# Along the helices of a plasmid stabilization protein

An arginine stood out from one helix of this site, its long, charged side chain lying beside a stretch of leucines and isoleucines. It belonged to our target, a plasmid stabilization protein from Pseudomonadota.

The target sequence: MPHLTISQEALSGIRRCRTFLLARNPRAADAASQAIKRKIAVLRSQPEIGRLVADRPGLRELIIDFGASGYVARYRFDATADRVVVTGFRYQHEFDD

The starting design, a 63-residue minibinder: MTEKEAFDKFYQQIEAAAADPEMRERLEQIKRDINASDLPDAIKRQLLNYVEIVELTDPPPEQ

Structure prediction before any mutation:
């Protein structure tokens, strides 16, 4: 099982996304938290599930579907060291009309 | 202290715990502090959900 850590930048991204949603819909904020937990937990058993990012060696993106938009977690998996580091977190897109 | 200020301070404590080799013990204390606070239950739930996300991760190695 990989050692799974999360950077402060990624935590700040999660906090920003949650604060925005909380201001608009507290119940959705709770549901979003559960979706995030579920998907990040998958990285312990399936660290290669995320798609590789073009021109960024070793960087992967995990899509977390939620509502109409969802989130993207960026992470690195070092198979030799058996480590996963979640390095970023953001909304998937900002201009859904 | 306002609810927003208390909320922000708990968030900062949780984030600091994620970088601490003693993360597990710190998170347990933070959960106790959240539950003992006089914040509304909905706000406590949001903070506890954030703790649970961090709990999925491993503490950093000791130096």
């Amino acid at each position: 099982m990989p050692h799974l850590t999360i950077s402060q930048e990624a935590l700040s991204g999660i906090r920003r996304c949650r604060t925005f949603l909380l201001a608009r819909n507290p119940r959705a904020a709770d549901a979003a938290s559960q979706a995030i937990k579920r998907k990040i937990a998958v990285l312990r058993s399936q660290p290669e599930i995320g798609r590789l990012v073009a021109d960024r060696p070793g960087l992967r993106e995990l899509i977390i579907d939620f509502g109409a938009s969802g989130y993207v977690a960026r992470y690195r998996f070092d198979a030799t060291a058996d480590r996963v580091v979640v390095t970023g977190f953001r909304y998937q897109h900002e201009f859904d009309d | 202290m306002t609810e927003k200020e208390a909320f922000d301070k708990f968030y900062q404590q949780i984030e600091a715990a994620a970088a601490d080799p003693e993360m597990r013990e710190r998170l347990e204390q933070i959960k106790r502090d959240i539950n003992a606070s006089d914040l509304p239950d909905a706000i406590k739930r949001q903070l506890l959900n954030y703790v649970e996300i961090v709990e999925l991760t491993d503490p950093p190695p000791e130096q």

That arginine was the target's Arg18. The binder's third helix ran past it, the first helix faced the target's Arg15, and a tail lay beside the target's N-terminal strand. Every structure and effect here was computed, and none was confirmed by experiment. Each trial was compared with the parent, meaning the best design up to that point.

## The third helix and the tail

Trial 1, N49K+L56W, was predicted to impair binding. The binder's Asn49 had hydrogen-bonded to the target's Asp30 and rested against Ser33, whereas lysine only grazed that region. Trp56 traded the target's Ile40 for Ala41. Either mutation could have been responsible.

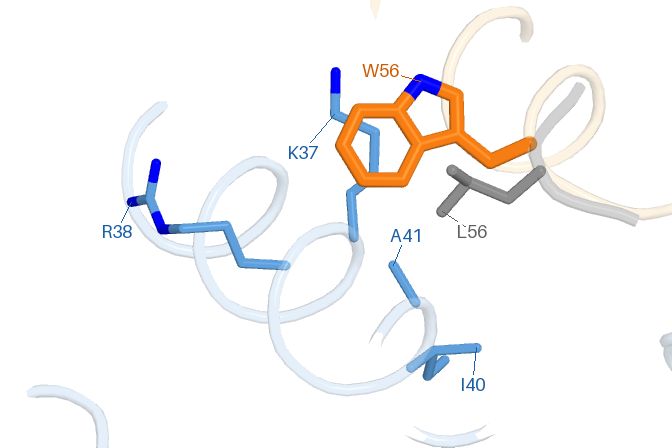
L56W beside the target's Lys37, Ile40 and Ala41, with the old side chain gray, the new one orange and target residues blue. The close-ups each come from a single predicted structure, whose polar contacts are dashed; a bond that most other predictions lack is treated as absent in the text.

In trial 2, N49Q+I53S was expected to hurt badly. The binder could no longer be placed reliably. Its Ile53 had nestled against the target's Ile14 and Ile36, so a small, polar serine plausibly left that hydrophobic patch uncovered, although the mutations were not separated.

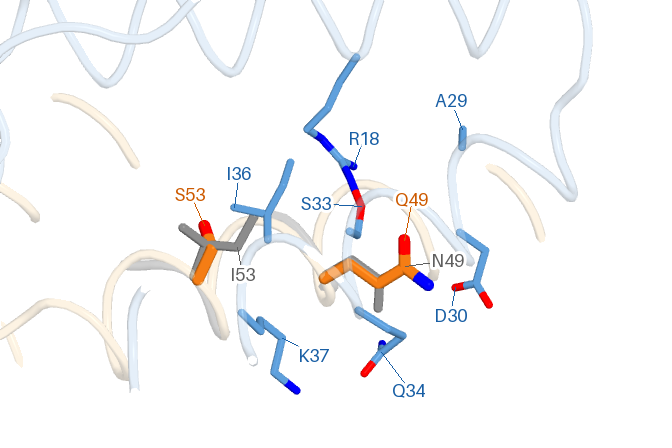
N49Q+I53S laid onto the parent's pose, near the target's Asp30, Ser33 and Ile36.

For trial 3, Y50K+I53L, the predicted effect was negative. The binder's Tyr50 had covered the target's Leu11 and Ile14 and hydrogen-bonded to the Leu11 backbone; lysine hardly reached Leu11. Leu53 kept the target's Ile14 but exchanged Ile36 for Ile40. Both the missing ring and the altered branching may have mattered.

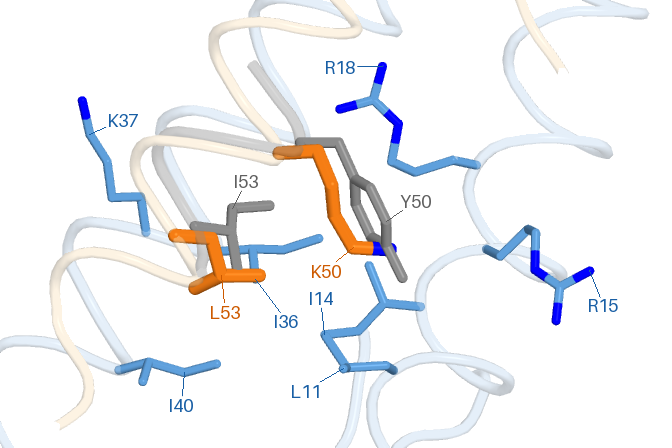
Y50K+I53L among the target's Leu11, Ile14, Ile36 and Ile40.

Trial 4 brought Q46L+E52W, with little predicted effect. Leu46 kept contact with the target's Leu22 but gave up glutamine's hydrogen bonds to Arg18. Trp52 lay against the target's Lys37, where glutamate had formed a salt bridge. Nonpolar contact perhaps compensated for the polar losses, and the parent stayed.

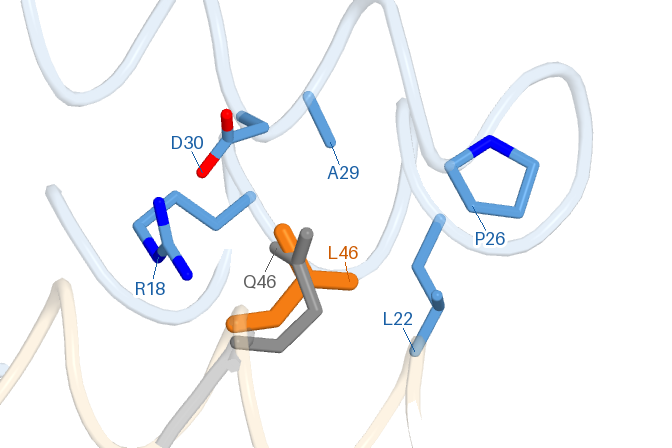
Q46L near the target's Arg18, Leu22 and Ala29.

A19I+D58L, trial 5, was expected to hurt. Binder position 19 only brushed the target's Gln8 with either side chain. Asp58, however, had touched the target's His3, hydrogen-bonded to the Leu4 backbone and formed a salt bridge with Arg44. Leucine retained just a faint contact with Arg44, suggesting that the tail had lost its anchor.

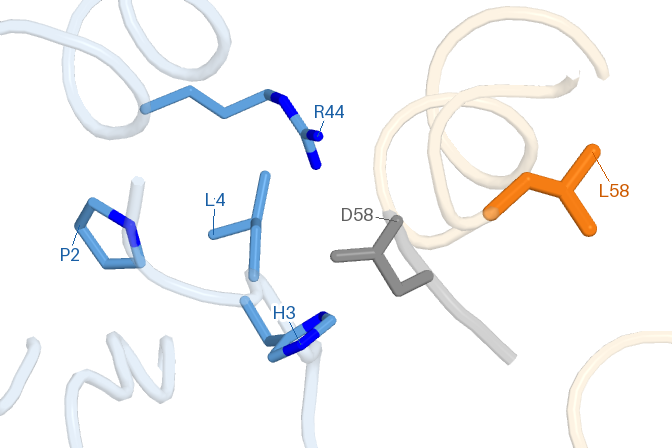
D58L beside the target's His3, Leu4 and Arg44.

## The first helix and the edges of the site

Trial 6, Y11L+Q12D, was predicted to improve binding. The binder's Leu11 still leaned on the target's Arg15, though tyrosine's hydrogen bond to Arg18 was gone. Where Gln12 had made no lasting contact, Asp12 formed a salt bridge with that same Arg15. The added charge pairing was a plausible explanation, but leucine may have contributed. Both mutations were carried forward.

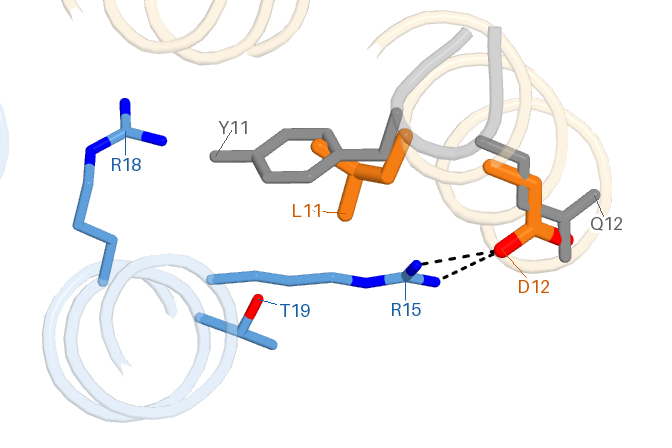
Y11L+Q12D facing the target's Arg15, Arg18 and Thr19.

With E15Q+N49F in trial 7, the predicted effect was strongly negative. The binder's Gln15 gained hydrogen bonds to the target's Gln8 and Ser12 but lost glutamate's salt bridge to Arg15. Phe49 stayed against the target's Ser33 without bonding to Asp30. The new contacts apparently could not repay the loss of those charged partners.

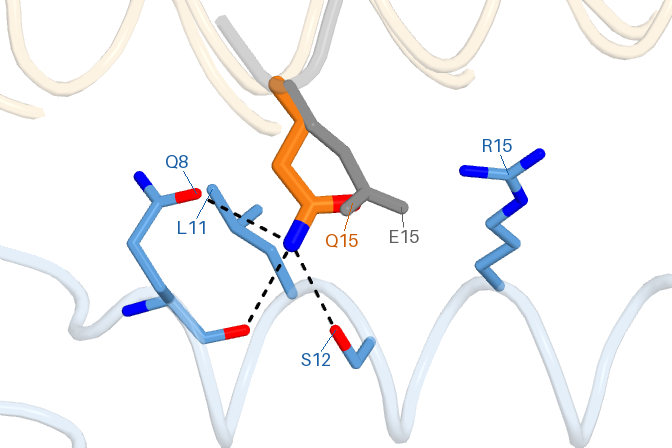
E15Q among the target's Gln8, Leu11, Ser12 and Arg15.

Trial 8 combined Q46Y+L56W and was expected to hurt considerably. Tyr46 replaced glutamine's side-chain bond to the target's Arg18 with packing, and also reached Thr19 and Ala29. Meanwhile, Trp56 again lost the target's Ile40, and the binder's Ile53 lost Ile36. Tryptophan's bulk may have disturbed the helix's fit, though it was never tested alone.

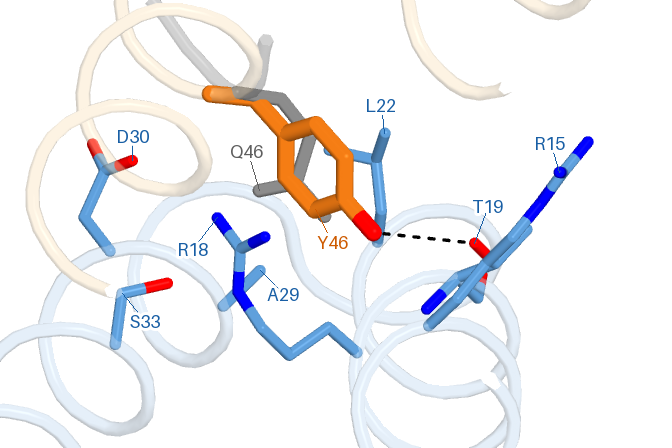
Q46Y beside the target's Arg18, Thr19, Leu22 and Ala29.

In trial 9, F7Q+D58T left predicted binding about the same and was not kept. Gln7 largely gave up phenylalanine's contact with the target's Leu22. Thr58 lost the salt bridge to the target's Arg44 but, unlike leucine earlier, preserved the backbone pairing with Leu4 and hydrogen-bonded to His3. Holding the strand therefore seemed more important than the charge.

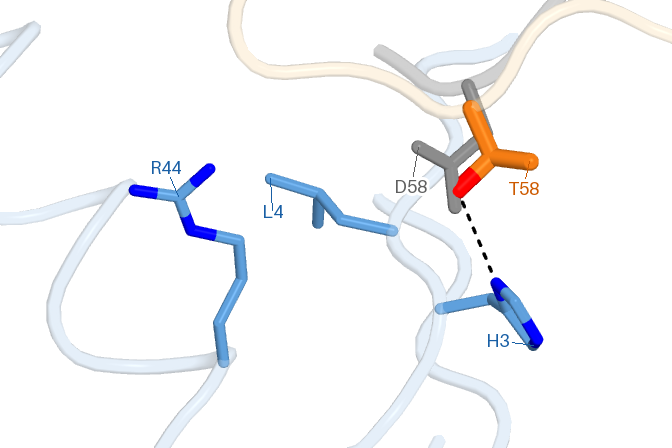
D58T with the target's His3, Leu4 and Arg44.

D12A+Q46R, in trial 10, was predicted to impair binding severely. Alanine removed Asp12's salt bridge to the target's Arg15, and the binder's Asp8 lost its bridge there too. Arg46 still touched the target's Leu22 but lacked glutamine's side-chain bond to Arg18. Both mutations made the binder more positive, probably a poor match for these arginines.

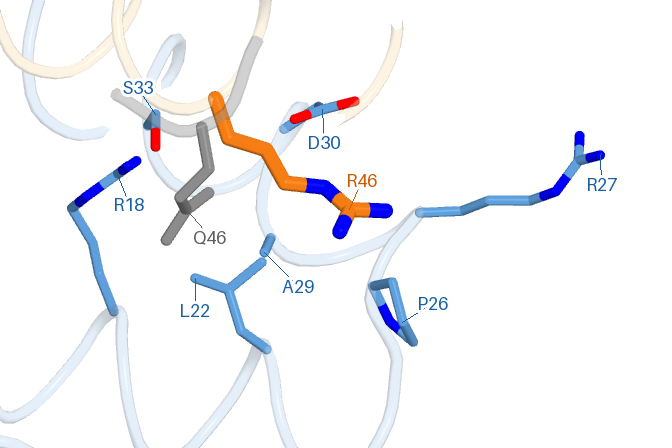
Q46R near the target's Arg18, Leu22 and Asp30.

Trial 11, D12L+A18M, had a large negative predicted effect. The binder's Met18 settled against the target's Leu11, which alanine had only skimmed. Yet the bridges from binder positions 8 and 12 to Arg15 vanished again, along with Tyr50's hydrogen bond to the target backbone. The repeated pattern pointed toward a need for Asp12, without isolating it.

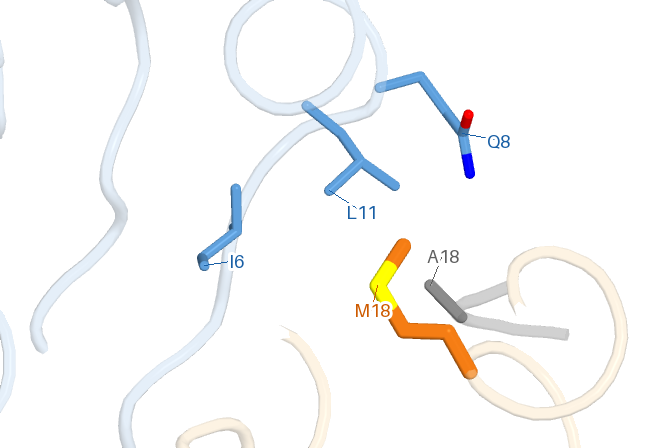
A18M beside the target's Ile6, Gln8 and Leu11.

## Around the target's Arg18 and Asp30

Trial 12 tested Q46F alone, and the predicted effect was neutral. The ring spread across the target's Arg18, Thr19, Leu22 and Ala29. The binder's backbone bond to Arg18 survived, while glutamine's side-chain bond disappeared. Broader packing seemed to balance that loss, and the parent was retained.

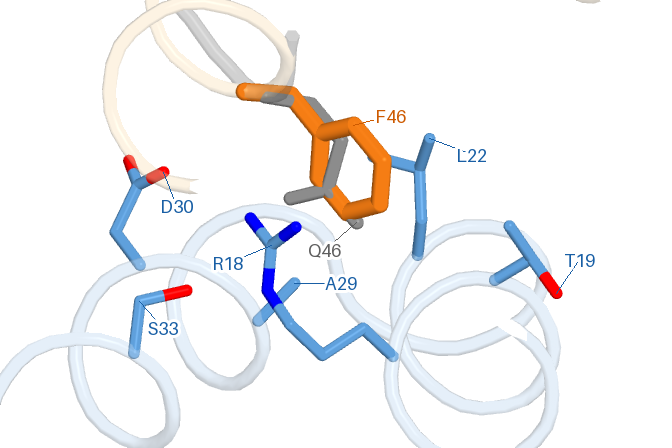
Q46F among the target's Arg18, Thr19, Leu22 and Ala29.

The single mutation of trial 13, N49D, was expected to hurt. Aspartate still rested on the target's Ser33, but it put a negative charge beside Asp30, where asparagine had made a hydrogen bond. The binder's Arg45 also lost contact with Asp30. Since the side chain's shape scarcely changed, repulsion was the likely cause.

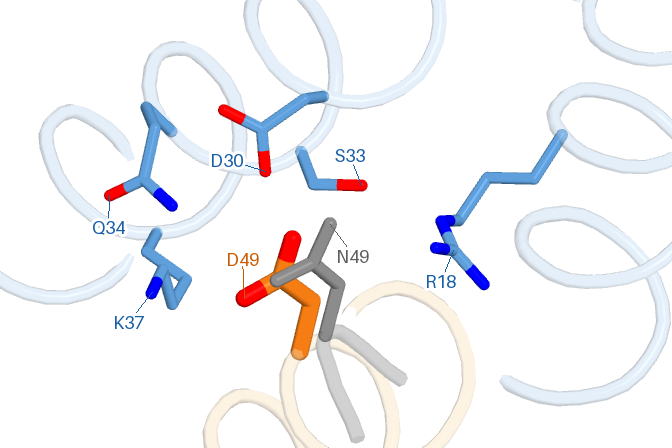
N49D near the target's Arg18, Asp30 and Ser33.

Q46H, trial 14, was expected neither to help nor to hurt, and was set aside. Like glutamine, histidine hydrogen-bonded to the target's Arg18 and touched Leu22, and it added packing against the arginine. Elsewhere, the binder's Thr57 lost its bond to the target's Ile6 backbone. Histidine appeared to be an even substitute.

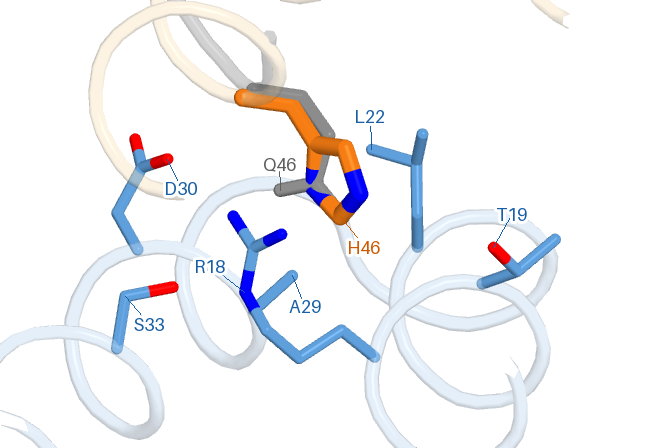
Q46H beside the target's Arg18, Thr19 and Leu22.

For trial 15, L11H+N49Q, the predicted effect was positive. His11 lay against the target's Arg15, as leucine had. Gln49 kept the hydrogen bond to the target's Asp30 and also bonded to Ser33, while the binder's Glu15 and Thr57 regained packing elsewhere. The longer amide may have reached its partners more comfortably, but neither mutation could take sole credit. This variant became the parent.

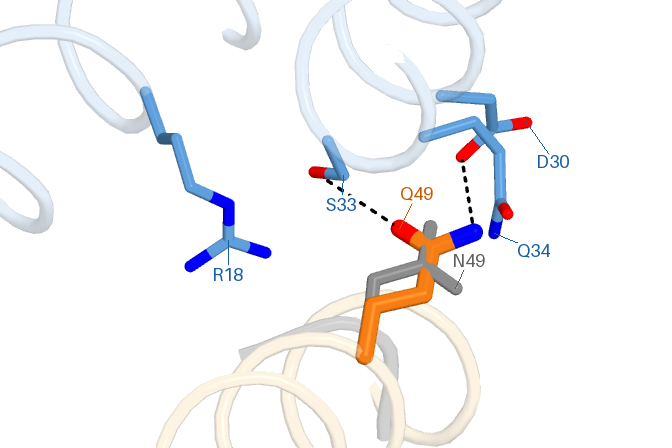
N49Q with the target's Arg18, Asp30, Ser33 and Gln34.

Trial 16, D12E+I53E, was predicted to impair binding sharply. Despite keeping the charge, Glu12 lost the salt bridge and scarcely met the target's Arg15. Glu53 left the target's Ile14 and Ile36 for a salt bridge with Arg18 and a hydrogen bond to Ser33. Those polar gains were apparently a poor exchange for the hydrophobic cover and aspartate's fit.

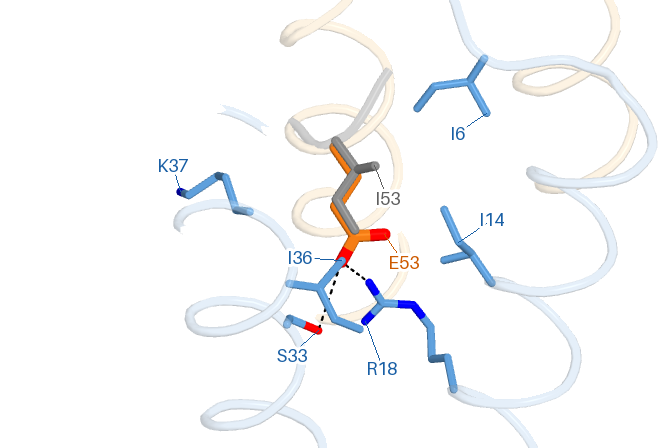
I53E among the target's Ile14, Arg18, Ser33 and Ile36.

In trial 17, Q46F was applied to the current parent and was expected to help. Phenylalanine lay against the target's Arg18 and Leu22, giving up glutamine's side-chain bonds to Arg18 and Asp30. The binder's Gln49 now hydrogen-bonded to Arg18, and its Phe7 reached the target's Thr19. Why had the same mutation been neutral before? Possibly Gln49 could take over a polar role that the shorter Asn49 could not. Phe46 was carried forward.

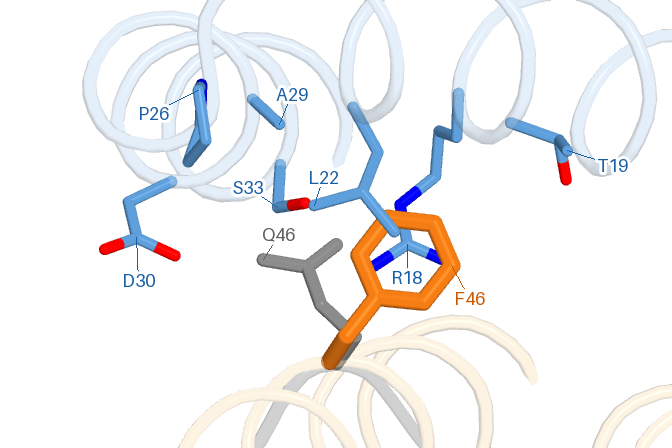
Q46F near the target's Arg18, Thr19, Leu22 and Asp30.

## The hydrophobic patch and the strand

Y50W+I53D, trial 18, had a strongly negative predicted effect, and no dependable bound arrangement emerged. In the parent, Tyr50 and Ile53 had together covered the target's Leu11, Ile14 and Ile36. A charge on that patch, a larger ring beside it, or both could have prevented a close fit.

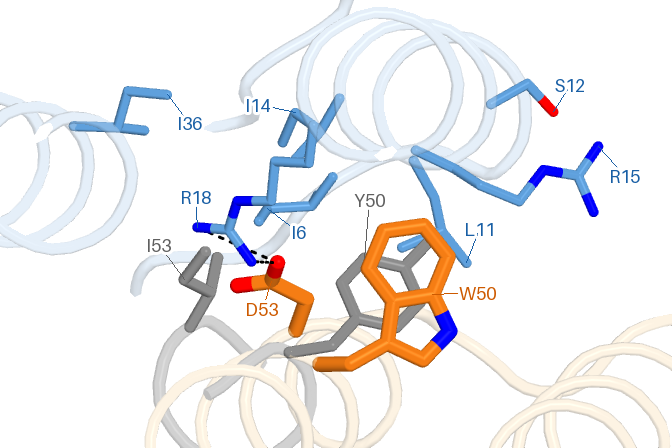
Y50W+I53D laid onto the parent's pose, near the target's Leu11, Ile14, Arg15 and Ile36.

Trial 19, P59L, was predicted to impair binding. The binder's Pro59 had no persistent contact in this parent, and leucine only grazed the target's His3, so local contacts did not explain the result. Farther away, contacts shifted both ways, with Gln49 losing the target's Arg18 and Tyr50 its packing against Leu11. Proline's stiffness may have steadied the tail.

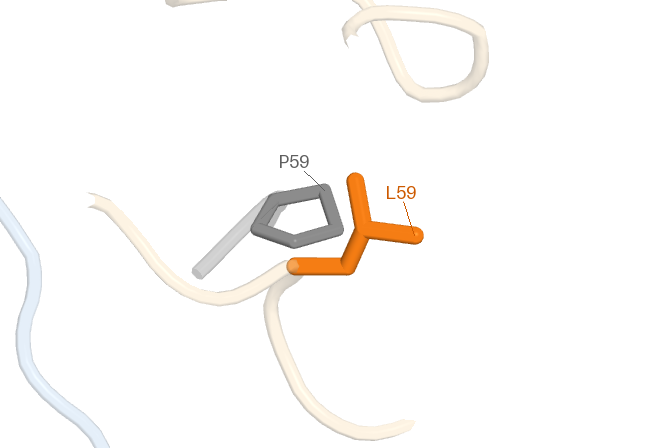
P59L, with no target residue close enough to be drawn.

## The whole interface

The best design came from trial 17. It carried Y11H+Q12D+Q46F+N49Q relative to the start, a combination predicted to improve binding greatly, and its interface was modelled with confidence.

Its sequence: MTEKEAFDKFHDQIEAAAADPEMRERLEQIKRDINASDLPDAIKRFLLQYVEIVELTDPPPEQ

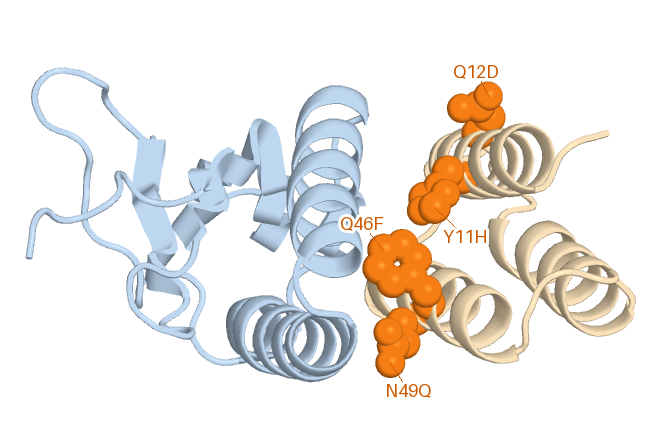
The final complex, with the target pale blue, the binder pale orange and side chains that differ from the start as orange spheres.

So what did this target want from a binder? At the centre, the predictions favored Tyr50, Ile53 and Leu56 over the target's Leu11, Ile14, Ile36 and Ile40, with the tyrosine also bonding to the target backbone. Around the target's Arg15, they favored an acidic cluster of Asp8, Asp12 and Glu15, with His11 resting against the arginine.

Near the target's Arg18, Asp30 and Ser33, the preferred residue at binder position 49 was a neutral amide. Position 46 tolerated several side chains against the target's Leu22, and phenylalanine was expected to help only once His11 and Gln49 were present. In the tail, the predictions favored an aspartate or threonine at position 58 that preserved backbone pairing with the target's Leu4, followed by proline.

The clearest things to avoid, each tested alone, were aspartate at binder position 49 and leucine in place of Pro59. With less certainty, paired mutations argued against polar or charged residues at 53, tryptophan at 56, arginine at 46, lysine or phenylalanine at 49, leucine at 58, and replacing Asp12, Glu15 or Tyr50. Overall, the predictions favored a snug hydrophobic centre, bordered by polar side chains of suitable charge and length.